The target is the ATP-dependent Clp protease adaptor ClpS from Bacteroidota.

Target sequence: MKEKSKVHESIDSGKNKIWSLTLYNDDIHTFDYVIKALIEVCGHDFVQAEQCAFITHYKGRCQVRTGEREDLKPMKERLVVKELKAIIE

Starting nanobody, numbered sequentially along the chain: QVQLQESGGGLVQAGGSLRLSCAASGTTFRFYFFGWYRQAPGKERELVAGISSHSFAIYADSVKSRFTISRDNAKNTVYLQMNSLKPEDTAVYYCAATSSSSKGFEYWGQGTQVTVSS

This is the structural model for those sequences.
């Protein structure tokens, strides 16, 4: 379990945080490239991946998964290897 | 070589409605994503609404619940139904199209003026 200091002064709250893996638009990759990456890395079906790619392009970013940081970290790393802008937040 | 032609703009009183149309040619329409953008004088062009090839729609917060984007694949046409219009909606409205298989090429129409008077 990842602990986060509350207002950066908390020692430990025992609080469970649900993290978000967010994809950011880069204007470099095609929709098809992003769609394939989301299916392969995040387990999206095609319709979900298309919606996320669409939102990312037009709104600038899209939450593509949620969960514990330890589960999201390998997904983020795989997206970064594919040169996509992904952040756990 | 996608060509987009907007129509349906005009002058309308606040609280009124307009329906914009965007006729598309030179494309396999069902594979394209479409958007409506608007630009008021002195402002940046902003997204109003978008619709995916599978008819998933998104909206700018300022028009949510008042505007509806739709598409008719048989007529190769995208629509923007604008209800409860406000003077702040006054702008030139542009239709745009993007292929999912391209590097995000966007084709643009010439625009149609919408003017909402109080």
């Amino acid at each position: 379990m990842k602990e986060k200091s509350k207002v950066h002064e908390s020692i430990d709250s025992g609080k469970n945080k649900i993290w978000s893996l967010t994809l950011y638009n880069d204007d470099i990759h095609t929709f098809d490239y992003v769609i394939k990456a989301l299916i392969e890395v995040c387990g999206h079906d095609f319709v979900q991946a298309e919606q996320c790619a669409f939102i990312t392009h037009y709104k600038g970013r899209c939450q593509v998964r949620t969960g514990e940081r330890e589960d999201l970290k390998p997904m983020k790393e795989r997206l970064v290897v594919k040169e996509l802008k992904a952040i756990i937040e | 070589q996608v060509q987009l032609q907007e129509s349906g703009g005009g002058l309308v009183q606040a609280g009124g409605s307009l329906r914009l149309s965007c006729a598309a040619s030179g494309t396999t329409f069902r594979f394209y994503f479409f958007g409506w953008y608007r630009q008021a004088p002195g402002k940046e062009r902003e997204l109003v609404a978008g619709i995916s090839s599978h008819s998933f729609a998104i909206y700018a917060d300022s028009v949510k619940s008042r505007f509806t984007i739709s598409r008719d694949n048989a007529k190769n046409t995208v629509y923007l139904q604008m209800n409860s219009l406000k003077p702040e909606d006054t702008a030139v409205y542009y239709c745009a199209a993007t292929s999912s298989s391209s590097k995000g090429f966007e084709y643009w129409g010439q625009g149609t003026q919408v003017t909402v008077s109080s």

All structures and effects described here are computed, not measured, and may not reflect real binding.

Briefly: what do S53→P, I58→L and K103→G do to binding? In the binder's CDR2, S53 hydrogen-bonds to target E50 and I58 rests on target F54, Y58 and K59. In CDR3, K103 lies against target T30.

Prediction: They improve it, and this mutant becomes the incumbent, the best design so far. P53 only grazes E50, L58 trades K59 for the more hydrophobic target I55, and G103's backbone hydrogen-bonds to target H57. No single mutation can take the credit.

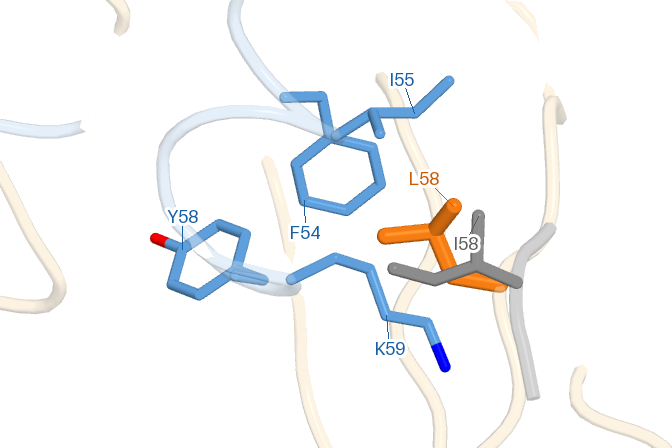
I58→L, with the old side chain in gray, the new one in orange, and target F54, I55, Y58 and K59 in blue. The close-ups each come from a single predicted structure, whose polar contacts are dashed; only those that persist from model to model count as bonds in the text.

Is F33→W something I'd regret ordering? The binder's F33, in CDR1, packs against target E50 and F54.

Prediction: Probably, since binding gets much worse. The model finds no reliable pose, perhaps because the larger indole cannot fit against the target helix.

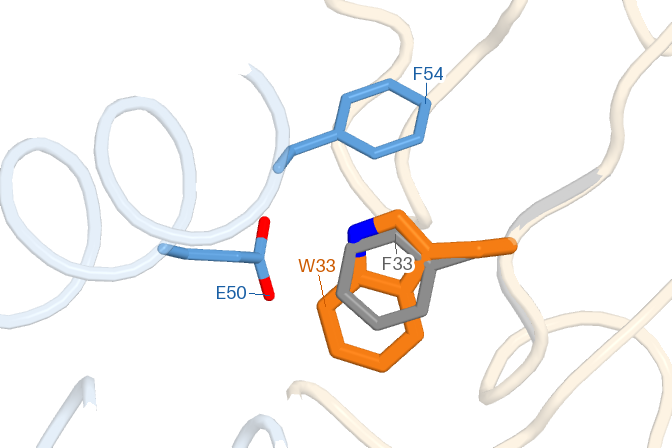
F33→W laid onto the incumbent's pose, beside target E50 and F54.

Do F33→T, S52→G, S102→L and G103→K weaken or strengthen the association? Binder F33 and S52 both touch target F54, while the backbones of S102 and G103 hydrogen-bond to target F31 and H57, respectively.

Prediction: They weaken it greatly, leaving no convincing pose. Lost packing on F54 is a plausible cause, but the four effects cannot be separated.

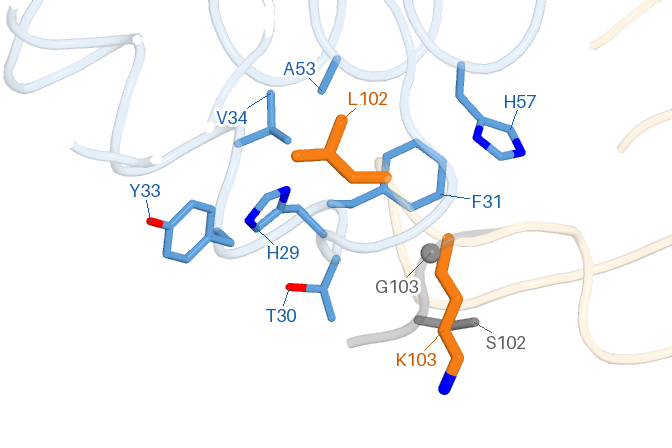
S102→L and G103→K laid onto the incumbent's pose, near target T30, F31 and H57.

If S100→R were the only difference from the incumbent, would binding stay the same? This CDR3 serine makes backbone hydrogen bonds with target F31 and D32, plus another hydrogen bond to D32.

Prediction: No, it would increase, so R100 is carried forward. Arginine keeps the backbone pairing, forms a salt bridge with D32 and reaches target I35 and F46. Its length probably lets it cover hydrophobic surface that serine left bare.

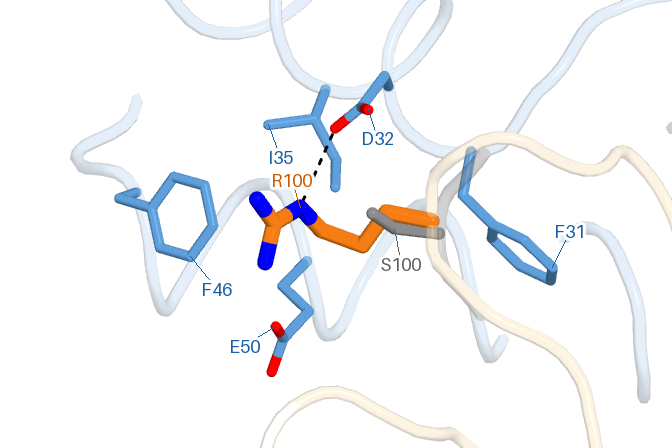
S100→R with target F31, D32, I35, F46 and E50.

Rank R100→Y against the incumbent: which binds more strongly? The binder's arginine currently holds that salt bridge and lies across target I35 and F46.

Prediction: The mutant appears stronger and takes over. Tyrosine gives up the salt bridge but retains the backbone pairing and the packing on I35 and F46, and hydrogen-bonds to target E50. Binder S52 and H54 also gain contacts with E50. In this pose, covering the patch seems to matter more than carrying a charge.

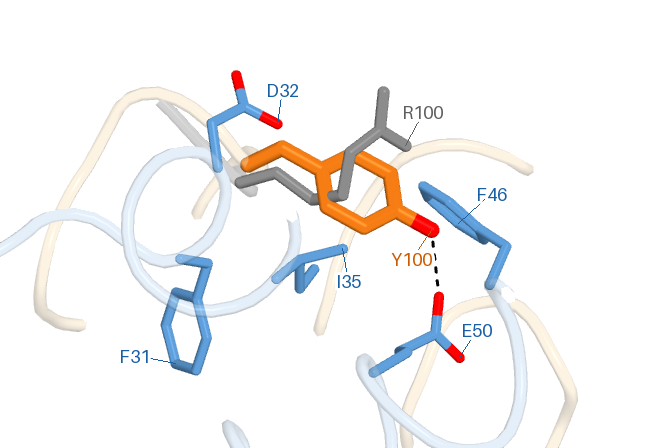
R100→Y with target F31, D32, I35, F46 and E50.

Briefly: what does F33→A do to binding? The binder's phenylalanine now nestles among target F31, E50 and F54.

Prediction: It impairs it badly. Alanine reaches only F54. Binder Y100 picks up target F31 but loses F46, and the hydrogen bonds from binder S52 to E50 and S102 to F31 disappear. The ring apparently braces its neighbours in this arrangement.

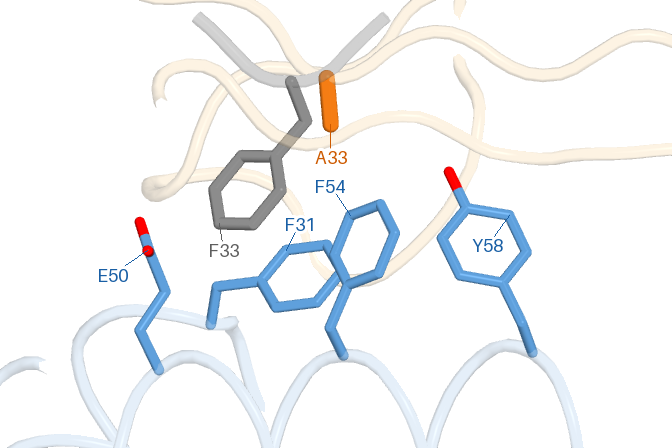
F33→A with target F31, E50, F54 and Y58.

Would I regret ordering H54→G? This CDR2 histidine packs against target F46, V47 and E50, hydrogen-bonding to E50 through both backbone and side chain.

Prediction: Probably, as binding falls steeply. Glycine hardly reaches E50, and in this pose nothing seems to make up for the missing ring.

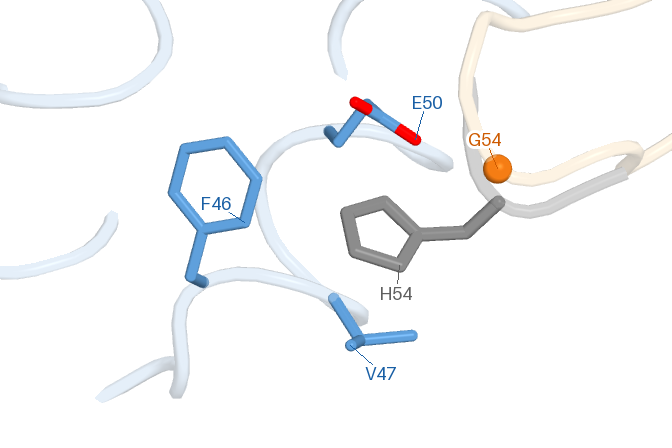
H54→G with target F46, V47 and E50.

Do F33→H, P53→I and Y100→S strengthen or weaken the association? Binder F33 touches target F31, E50 and F54, P53 leans on E50, and Y100 spans I35, F46 and E50.

Prediction: They weaken it severely, and no dependable pose emerges. Serine at 100 was tolerated earlier, so it is unlikely to be the whole explanation. A more polar ring at 33 or the loss of proline may add to the damage.

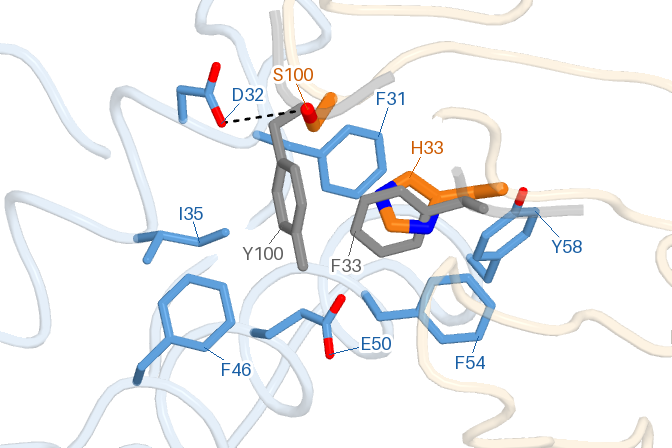
Y100→S and F33→H with target F31, D32, I35, F46, E50 and F54.

If F33→A, H54→G, Y100→R and S101→I were the only differences, would binding stay the same? The binder's three rings surround target E50, with F33 also on F31 and F54, and H54 and Y100 on F46. CDR3's S101 just brushes target T30 and D32.

Prediction: No, it would increase, and all four mutations enter the incumbent. The pose shifts. I101 packs among target N25, D26, F31 and V34 and pairs its backbone with H29. R100 now rests on H29 and hydrogen-bonds to the backbone of target I28, while binder S99 and S102 pair with the backbones of target F31 and D26. A33 touches F31 and F54, and G54's backbone bonds to E50.

F33→A and H54→G were each very costly alone, so context matters. I101 plausibly anchors a new arrangement that no longer needs those rings, although no mutant tests it separately.

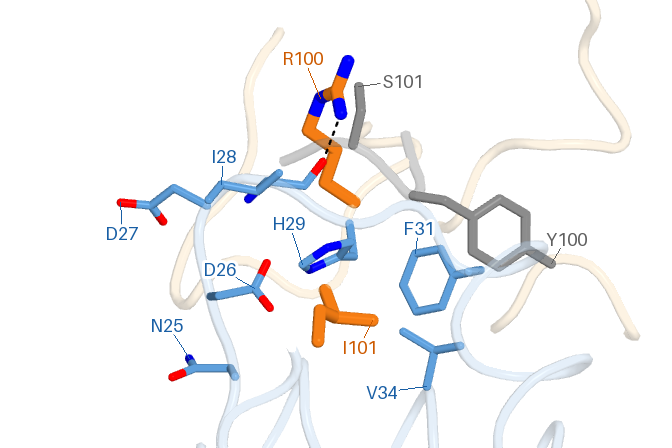
Y100→R and S101→I, with the old binder laid onto the new pose, near target N25, D26, I28, H29, F31 and V34.

Rank F31→W, L58→S and I101→T against the incumbent: which binds more strongly? The binder's own F31, in CDR1, skims the target's F31. L58 covers target F54, I55 and Y58, and I101 sits beside target V34.

Prediction: The incumbent, by a wide margin. The mutant has no trustworthy pose. Two hydrophobic contact residues turn smaller and polar at once, a likely cause, though the tryptophan may contribute.

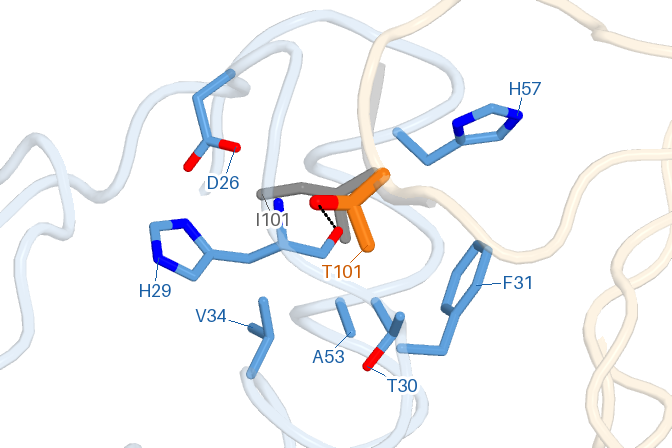
I101→T with target D26, H29, F31 and V34.

Briefly: how do P53→A, S99→T and I101→F affect binding? Binder P53 packs against target F31, S99 pairs with that residue's backbone, and I101 occupies the pocket by N25, D26 and V34.

Prediction: They impair it. F101 reaches further, adding target L23, Y24, A53 and T56. T99 keeps the backbone pairing and A53 of the binder bonds to target E50, but P53's packing on F31 is gone and binder R100 no longer rests on target H29. The extra contacts don't explain the decline, though the ring may be a tight fit.

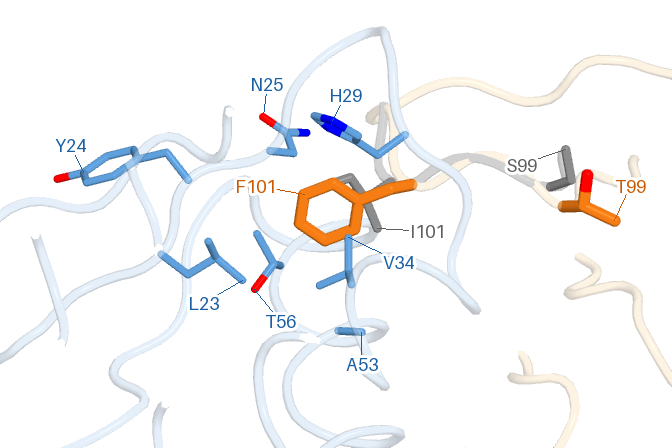
I101→F and S99→T with target L23, Y24, N25, H29, V34, A53 and T56.

Is the mutant with S52→T, S99→D, R100→Y and I101→S one I'd regret ordering? Binder S52 touches target E50 and F54, while residues 99 to 101 grip the target's loop and the adjoining F31 and V34.

Prediction: Probably, because binding gets far worse. The pose shifts, with Y100 back on target I35 and E50 and S101 out of the pocket. T52 loses the hydrogen bond to E50, and D99 sits near target D32, a like charge. This resembles the earlier arrangement without binder F33 and H54, which seemed to support it.

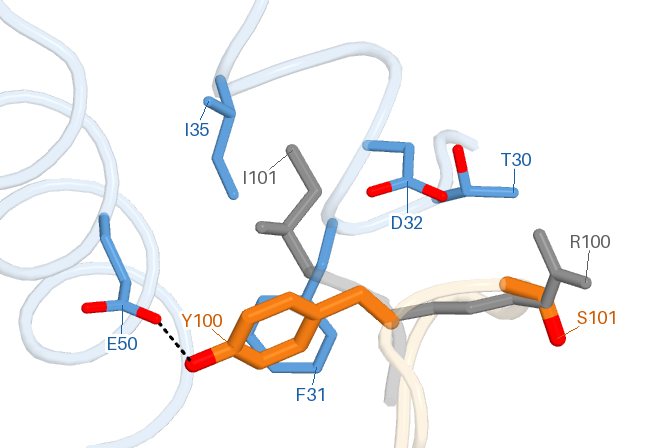
R100→Y and I101→S, with the old binder laid onto the new pose, near target T30, F31, D32, I35 and E50.

Do F31→I, L58→Y, Y59→F and G104→A weaken or strengthen the association? Binder L58 lies on target F54, I55 and Y58. The other three only graze the target, at F31, Y58 and H57 in turn.

Prediction: They weaken it. The binder's new Y58 and its F56 both lose target I55, F59 makes no lasting contact, and I31 and A104 remain peripheral. Binder S102 gains a hydrogen bond to target D27, but the lost coverage of I55 may outweigh it.

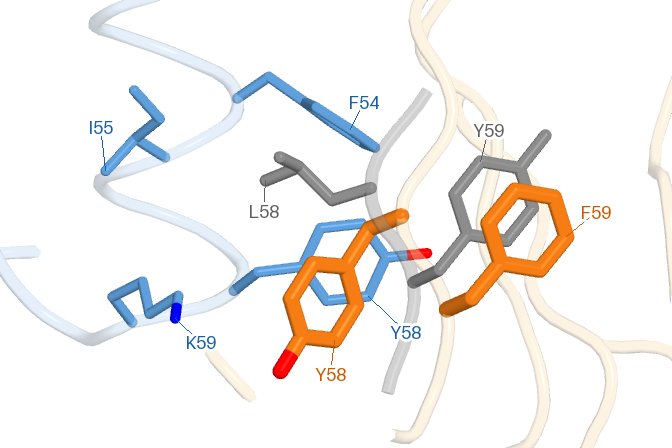
L58→Y and Y59→F with target F54, I55, Y58 and K59.

If S52→N, P53→R, G54→R and R100→K were the only changes, would binding hold steady? Binder S52 and G54 hydrogen-bond to target E50, P53 touches target F31, and R100 bonds to the backbone of target I28.

Prediction: No, it would decrease sharply. Both new arginines form salt bridges with E50, and R53 also with target D32. Yet the three hydrogen bonds and the proline packing are lost, with K100 merely resting on target H29. Exposed charge pairs are probably a poor exchange for a close fit.

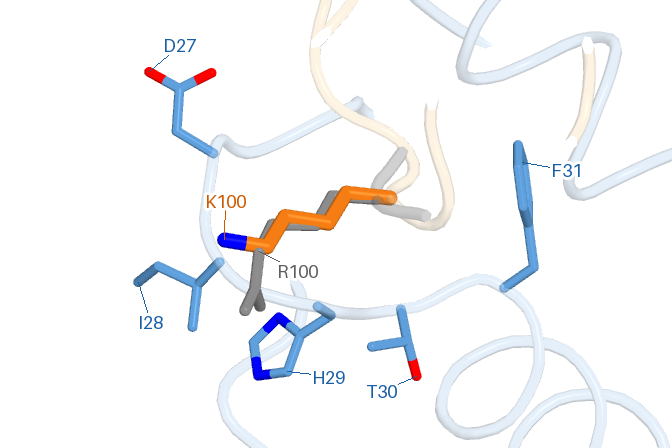
R100→K with target D27, I28, H29, T30 and F31.

Rank G50→T, L58→A and I101→P against the incumbent: which binds more strongly? In CDR2, G50 lies at the edge of target F54 and Y58, and L58 packs against both. I101 fills its pocket and pairs with target H29.

Prediction: The incumbent, by far, as the mutant settles into no clear pose. Proline lacks the amide hydrogen that backbone pairing may need, alanine covers less of the helix, and threonine could crowd it. Any of these might be responsible.

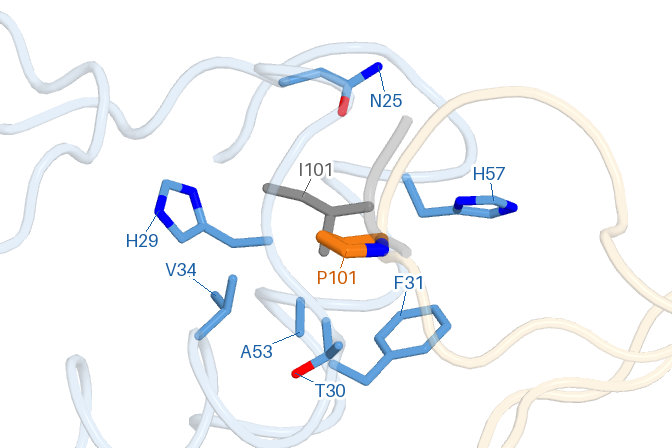
I101→P with target N25, H29, F31 and V34.

Briefly: what does F105→Y do to binding? This CDR3 phenylalanine packs against target H57.

Prediction: It improves it, and the mutation is kept. Tyrosine preserves the packing and adds a hydrogen bond to H57, probably through its hydroxyl.

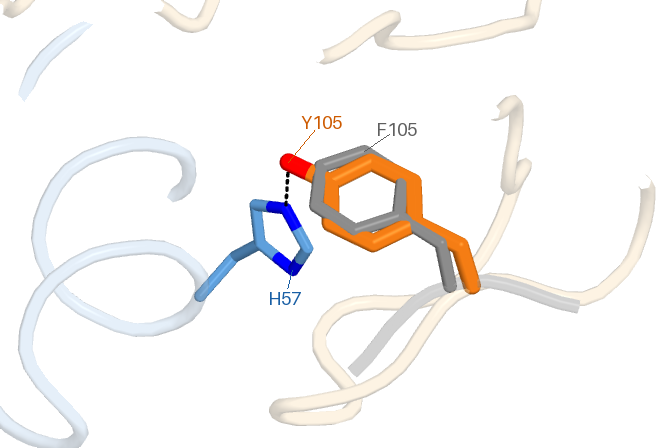
F105→Y with target H57.

That mutant is the best overall, with a confidently modelled interface and much stronger predicted binding than the starting nanobody. It carries F33→A, S53→P, H54→G, I58→L, S100→R, S101→I, K103→G and F105→Y.

Final sequence: QVQLQESGGGLVQAGGSLRLSCAASGTTFRFYAFGWYRQAPGKERELVAGISPGSFALYADSVKSRFTISRDNAKNTVYLQMNSLKPEDTAVYYCAATSRISGGYEYWGQGTQVTVSS

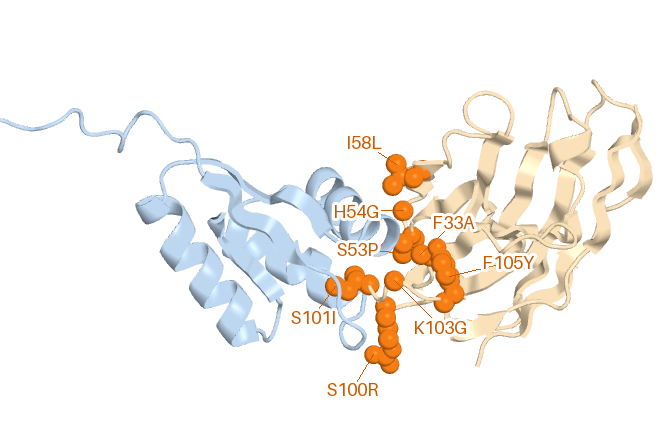
The final complex, with the target in pale blue, the binder in pale orange and the side chains that differ from the start as orange spheres.

So what does ClpS want? The predictions favor a CDR3 that pairs its backbone with target D26, H29 and F31 through binder positions 99, 101 and 102. They favor a medium-sized hydrophobic side chain at 101, isoleucine here, in the pocket by target F31 and V34. Arginine at 100 reaches the target's I28 backbone, and tyrosine at 105 offers H57 both a ring and a hydrogen bond.

Along the target's helix, the predictions favor binder F56 and L58 covering F54 and I55, with framework L47 on target Y58. Compact residues at 52 to 54 hydrogen-bond to E50 and pack on F31. Small residues at 33 and 54 are favored only alongside the remodelled CDR3, since the earlier pose appears to need F33 and H54.

The combinations to avoid, on these predictions, are those that make 101 polar, aromatic or proline, replace L58, or load CDR2 with arginines. Each was tried only with other mutations, so these cautions are less certain than the single-mutation results.